User: The target is a tail fiber protein from Bifidobacterium imperatoris, possibly a single domain of it, and the binder is a 63-residue minibinder.

Target: MGARPHTLRDSLTQSSVSFTGPYAMNVRLMRIGRIVIAVGQPSPSSSYVTGELKATEKIPEGYRPAINGAILFVSNNGGAVGSWYIDSDGSITIRGKADKGYFQTCTGSWLTA

Starting design: DDDIEAVEALLDSDDDDGEEQILKILNRLQKELVKEHAKGKGGKVVQRKLSQISRIMEAIISQ

Modelled complex:
Amino acid sequence: MGARPHTLRDSLTQSSVSFTGPYAMNVRLMRIGRIVIAVGQPSPSSSYVTGELKATEKIPEGYRPAINGAILFVSNNGGAVGSWYIDSDGSITIRGKADKGYFQTCTGSWLTA
Amino acid sequence: DDDIEAVEALLDSDDDDGEEQILKILNRLQKELVKEHAKGKGGKVVQRKLSQISRIMEAIISQ
């Protein structure tokens, strides 16, 4: 007779991936059960734009939000704050600005399918 | 810290919405991190917040 999971911890599976996102930011995604945690590594910015911009990069399959509009928060050490809106097809829409020459960080979390 | 303990309690529960509750905690901490970073006050406060998030991630990992 095998034991069955009785807690959330016992039922969770784990995986991770890294990808190069907008602004050449290296983003690590960790999936634990349906929870995805995204953490970007600080990287120097080369240039940024103001407003909304559809990125060419996408969140990898297996790590995409189940529902459109997940948010990955992006900030720099110069005071600029923005966000990436993540849709269920992995699309990234960039809102806000980050100043040229400052390190960028990002963090976010969402539920997958 | 209280957030780490809350996550561990949720992980040890059989609550059907435990993942969503953990997500709410993570989202709040991440919003706080971005807010502190935007103040432009050096890495100590930001690094402490990143450490909090990292400890929660360690609690979620099955090791």

How does the starting design sit?

Expert: Every structure and outcome here is computed from models of the interface, and none is measured. The binder has three helices. The end of helix 1 and the following loop form backbone hydrogen bonds with target L8 and R9, while binder D12 and E19 make salt bridges to target R9 and R34, respectively. Helix 2 lies across the target's strands, from I35 past S109 to F73 and S75. Helix 3 reaches target I37 and Q14. This design is the initial baseline.

User: Is the Q30T variant a stronger binder?

Expert: No, it is predicted to be weaker. Binder Q30, in helix 2, hydrogen-bonds to target T107 and S109 and to the backbone of G108 and S109. Threonine is probably too short for that network, but the variant cannot be placed reliably on the target, so its contacts are unknown. Q30 stays.

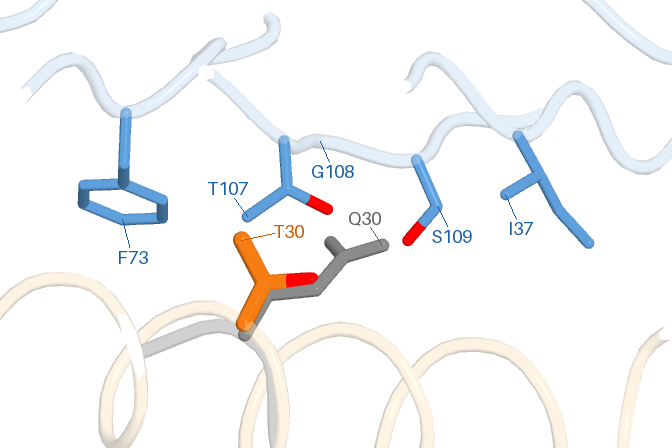
Q30T overlaid on the earlier pose near target F73, T107, G108 and S109, with the old side chain gray, the new one orange and target residues blue. Dashes in these pictures mark polar contacts in a single prediction; only those that persist from model to model count as bonds in the text.

User: My colleague thinks I61H binds more poorly than the baseline. Is that true?

Expert: No, predicted binding is comparable. Binder I61, in helix 3, rests against target Q14. Histidine keeps that contact, adds a hydrogen bond to it and reaches target M30, while the backbone of binder I60 also bonds to Q14. The new bonds may only repay the cost of taking polar groups out of water. The baseline is unchanged.

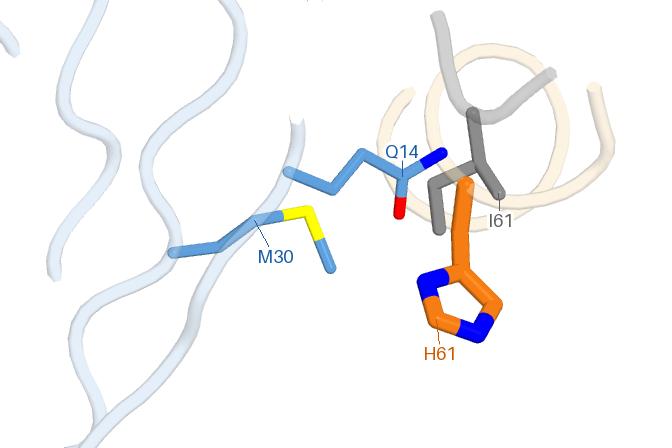
I61H beside target Q14 and M30.

User: We are deciding which designs to keep. Should H37I bind worse than the baseline?

Expert: No, it is predicted to bind far better. Binder H37, late in helix 2, hydrogen-bonds to target S75 and touches N76 and N77. Isoleucine gives these up and settles against target V81, and elsewhere binder E8 gains a salt bridge to target R9. A nonpolar side chain seems to suit this patch of the strands better than a polar ring does. H37I joins the baseline.

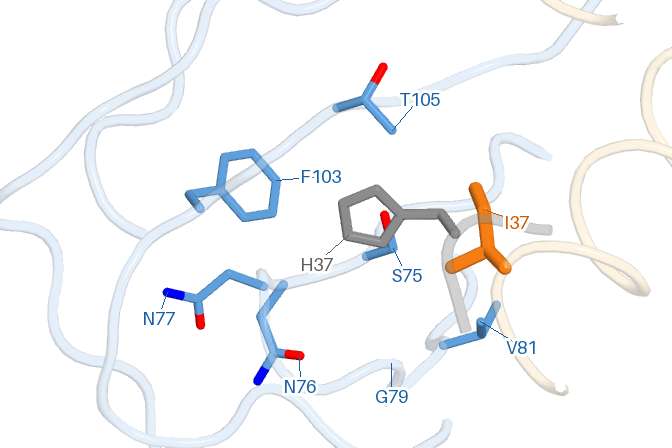
H37I among target S75, N76, N77, V81 and T105.

User: Tell me plainly whether I60L helps or harms binding.

Expert: It helps, according to the predictions. Binder position 60, in helix 3, touches target I32 both before and after the swap, so the contacts alone do not explain the gain. Leucine branches farther from the backbone and generally favors helices more than isoleucine, which may improve the fit. The baseline now carries H37I and I60L.

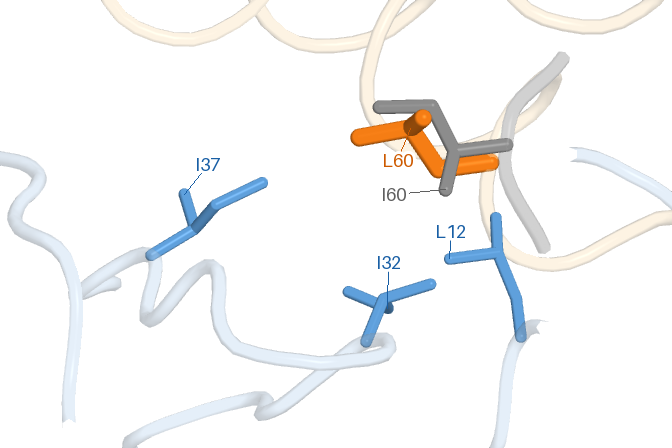
I60L near target L12, I32 and I37.

User: True or false: the E58A variant binds less tightly than the baseline.

Expert: False; modelled binding is roughly equal. Neither glutamate nor alanine at this helix 3 position makes lasting contact with the target, so the charge appears dispensable. The swap is not carried forward.

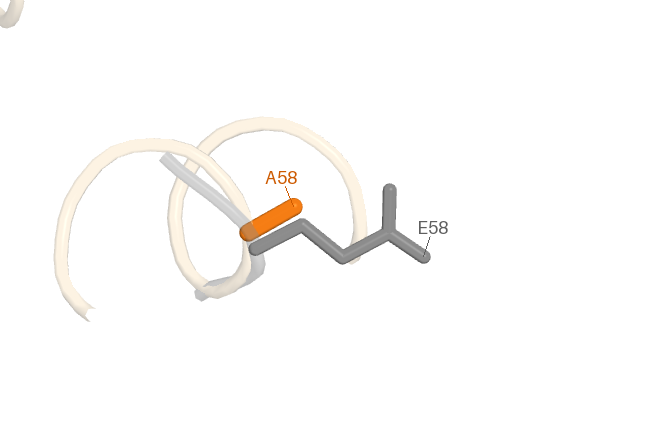
E58A, with no target residue near enough to draw.

User: Is the L11V variant a stronger binder?

Expert: No, it is predicted to be far weaker. Binder L11, in helix 1, makes backbone hydrogen bonds with target L8 and R9 and nestles against both. Valine keeps the bonds but loses the snug contact with L8. Binder E8's salt bridge and binder L33's contact with target T107 also go, despite new contacts at target F73. Leucine's particular shape probably helps seat this end of the binder, and it stays.

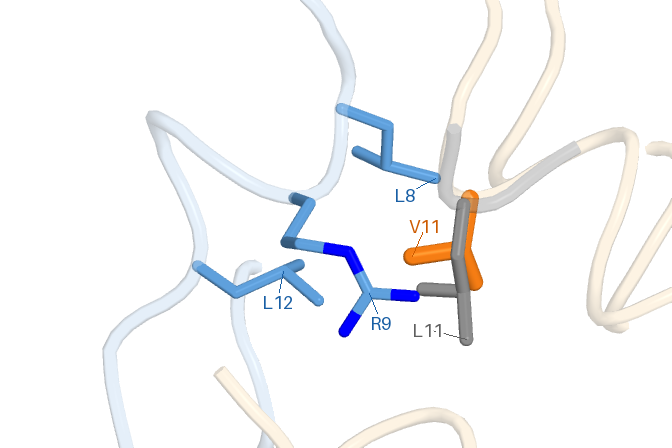
L11V next to target L8, R9 and L12.

User: Is my colleague right that L10F binds more poorly than the baseline?

Expert: No, the two are expected to bind comparably. Binder L10 only grazes target L8, and phenylalanine does the same. Elsewhere, binder K31 picks up target F73 while binder I37 loses target T105. This helix 1 position seems too peripheral for a larger ring to add anything, and the baseline keeps L10.

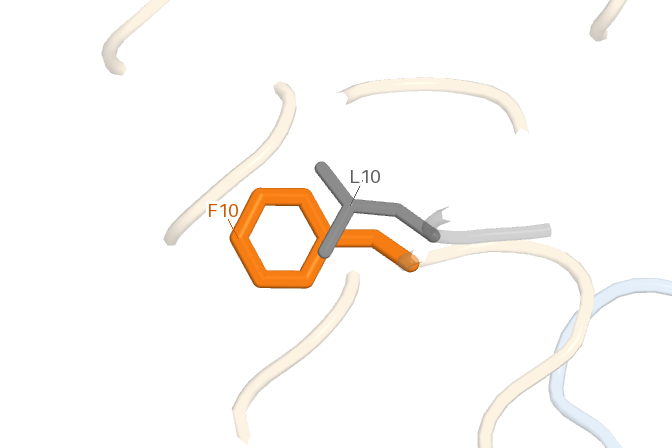
L10F, with no target residue within drawing range.

User: In choosing what to keep, should we expect V46N to bind worse than the baseline?

Expert: Yes, far worse in the predictions. Neither residue at this helix 3 position holds a contact with the target, so the cause is probably indirect. Binder L33 loses target T107 and binder M57 loses target V39, although binder Q30 and K31 gain contacts. Valine may help hold the helices together in a way that polar asparagine cannot. V46 stays.

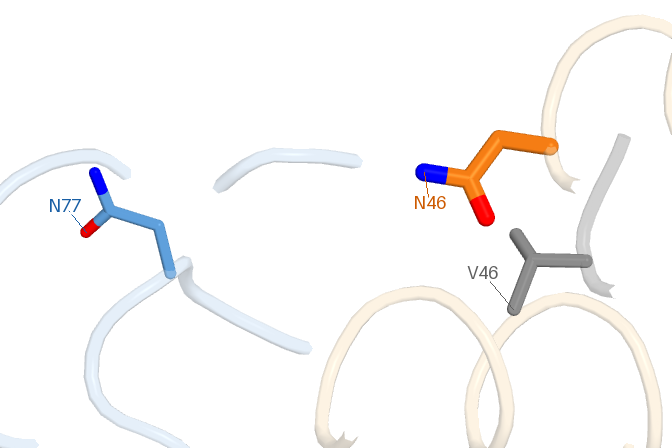
V46N in the vicinity of target N77.

User: Plainly, does I37V in the binder help or harm?

Expert: It harms predicted binding, and by a lot. In the current baseline, binder I37 lies against target S75 and T105. Valine, one carbon smaller, only brushes those residues and N76, and binder L33 loses target T107. Taken with the original histidine, this suggests that the site needs a side chain that is both nonpolar and long enough to reach the strands. Isoleucine stays.

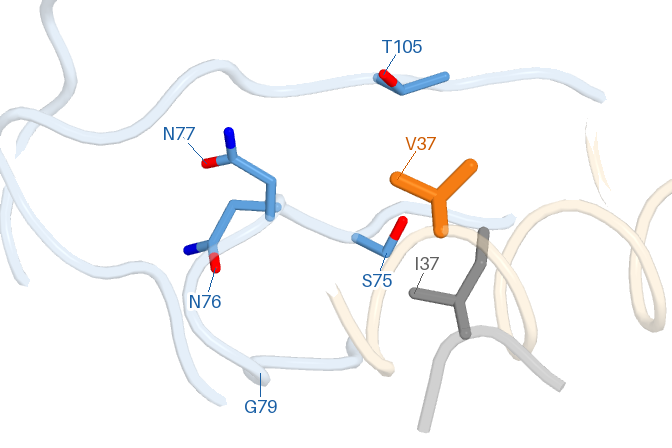
I37V facing target S75, N76 and T105.

User: True or false: the L33N variant binds less tightly than the baseline.

Expert: True, it is predicted to bind less tightly. Binder L33, in helix 2, covers target T107, whereas asparagine hardly reaches it. Binder I37 also shifts from target T105 to V81. Threonine has a methyl group as well as a hydroxyl, and nonpolar cover seems to suit it here. L33 is retained.

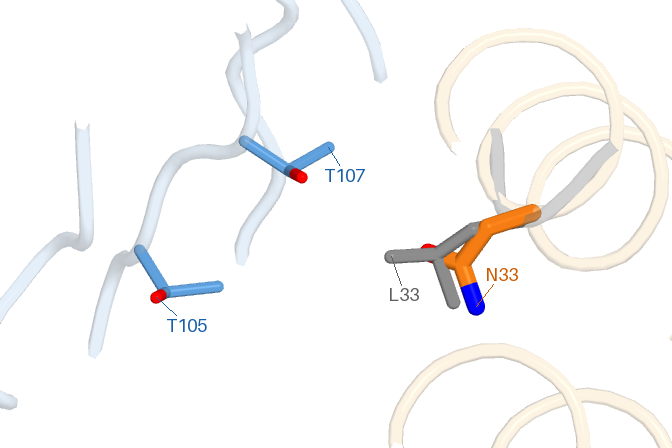
L33N alongside target T105 and T107.

User: Is the L11W variant a stronger binder?

Expert: No, it is computed to be much weaker. Tryptophan still touches target L8 and R9 and extends to L12 and I32. However, the backbone hydrogen bonds that binder L11 makes with L8 and R9 disappear, as does binder E8's salt bridge. The bulky ring probably pushes the backbones apart. With valine also faring badly, this site appears to need a close match in size and shape, so leucine remains.

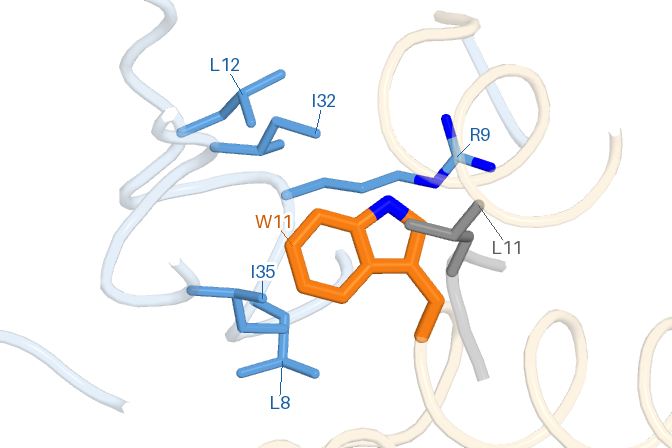
L11W among target L8, R9, L12, I32 and I35.

User: My colleague suspects that E8Q binds more poorly than the baseline. What is your opinion?

Expert: Predicted binding is comparable. The salt bridge from binder E8, in helix 1, to target R9 becomes a hydrogen bond. A neutral partner seems sufficient, perhaps because binder D12 already offers that arginine a negative charge. The baseline keeps E8.

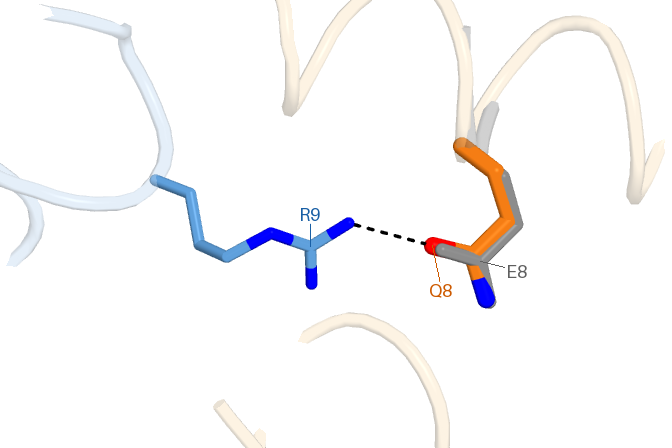
E8Q beside target R9.

User: As we sort these designs, should L26F bind worse than the baseline?

Expert: Yes, it is predicted to be far worse. Binder L26, in helix 2, fits against target I37 and S109. Phenylalanine keeps the first but loses the second, and binder I37 comes away from target T105. A new hydrogen bond from binder N27 to target S109 does not make up for it. The flat, rigid ring probably fits this space poorly. L26 stays.

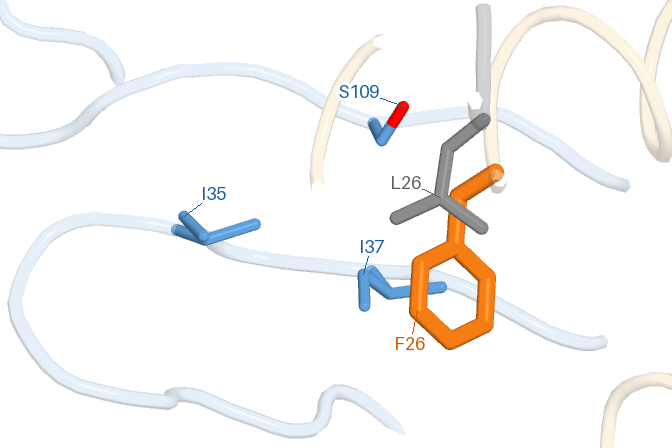
L26F near target I35, I37 and S109.

User: Tell me plainly whether V34L helps or harms.

Expert: It does considerable harm to modelled binding. Binder V34, in helix 2, touches target F73 and V81, while leucine keeps only F73. Binder L33 and I37 also lose target T107 and T105, respectively, though binder Q63 now meets target R9. The longer side chain may prevent this stretch of helix from lying close to the strands. Valine stays.

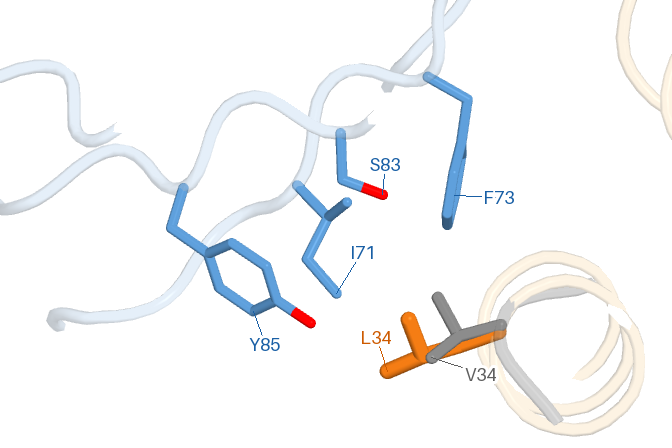
V34L, with the old binder overlaid on the new pose, near target I71, F73, S83 and Y85.

User: True or false: the N27T variant binds less tightly than the baseline.

Expert: True, the prediction is for looser binding. Binder N27, in helix 2, hydrogen-bonds to the backbone of target S109. Threonine drops that bond and leans on target F73. Binder Q30, K31 and V34 gain contacts, but binder L26, L33 and M57 lose target S109, T107 and V39, respectively. The asparagine's bond may help keep the helix aligned, and N27 is kept.

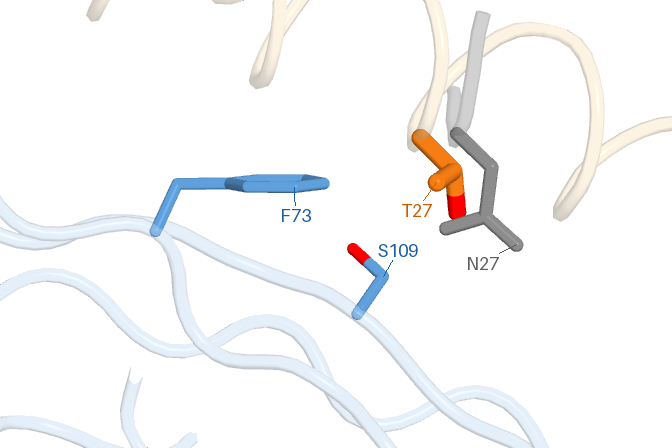
N27T with target F73 and S109.

User: Is the L60F variant a stronger binder?

Expert: No, it is predicted to be much weaker. Phenylalanine keeps binder L60's contact with target I32 and adds target I37, while over in helix 2, binder I37 moves from target T105 to V81. The extra bulk may shift how the binder sits. Since leucine also outperforms isoleucine here, shape seems to matter more than the amount of nonpolar surface. L60 remains.

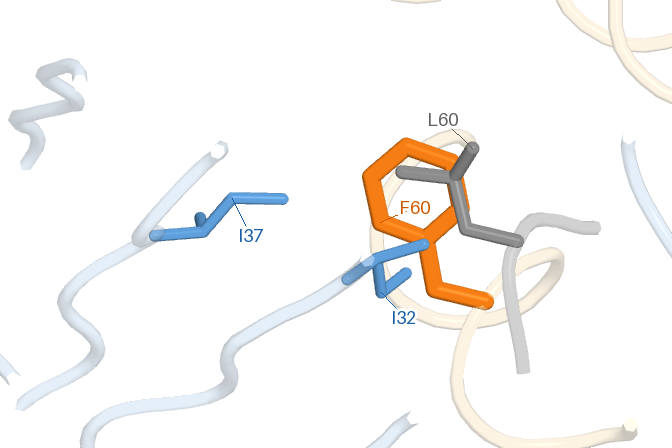
L60F against target I32 and I37.

User: Is it true, as my colleague thinks, that L26T binds more poorly than the baseline?

Expert: Yes, far more poorly in the predictions. No dependable bound arrangement emerges, so the new contacts are unknown. Threonine is smaller and more polar than leucine and probably cannot fill the space against target I37 and S109. Together with phenylalanine, that points to a need for a medium-sized aliphatic side chain. The baseline keeps L26.

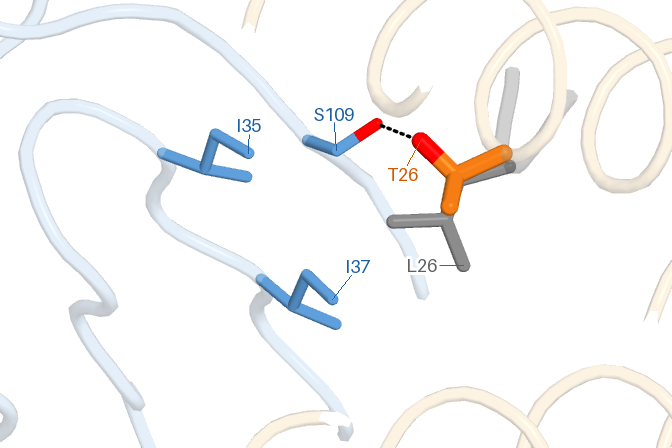
L26T overlaid on the earlier pose near target I35, I37 and S109.

User: For deciding what to keep, should K41T bind worse than the baseline?

Expert: Yes, it is expected to bind worse. Binder position 41, in the loop between helices 2 and 3, has no persistent target contact with either residue. Binder M57 loses target V39 and binder K31 gains target F73, but these changes do not clearly explain the result. An altered loop shape is one possibility. K41 stays.

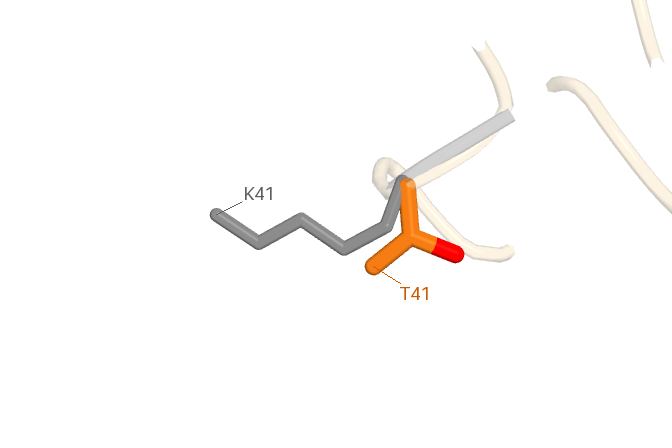
K41T, with the old binder overlaid on the new pose and no target residue close enough to draw.

User: Which design comes out best overall?

Expert: The one carrying H37I and I60L. It is predicted to bind far better than the start, and its interface is modelled with confidence.

Final design: DDDIEAVEALLDSDDDDGEEQILKILNRLQKELVKEIAKGKGGKVVQRKLSQISRIMEALISQ

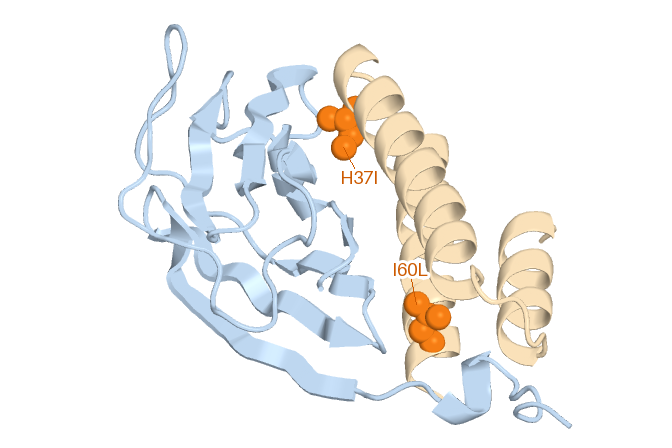
The whole final complex, with the target pale blue, the binder pale orange and the H37I and I60L side chains as orange spheres.

User: What does this target want from a binder?

Expert: The predictions favor closely fitted aliphatic side chains along the target's strands. On the binder, that means leucine at 26 against target I37 and S109, leucine at 33 over T107, valine at 34 against F73 and V81, isoleucine at 37 on S75 and T105, and leucine at 60 against I32. They also favor leucine at 11, with its backbone bonded to target L8 and R9, and the amides of binder N27 and Q30 bonded to target S109. Binder D12 and E19 pair with target arginines, and binder I22, L23 and M57 add nonpolar contact, though none of these is tested by a swap.

The predictions argue against aromatic rings at binder positions 11, 26 and 60, shorter side chains at 11, 26, 30, 33 and 37, and a longer one at 34. They also favor keeping binder V46 and K41, even though neither holds onto the target. Binder positions 8, 10, 58 and 61 tolerate the swaps tried. Throughout, predicted binding appears to depend more on the fit of each side chain than on added contacts.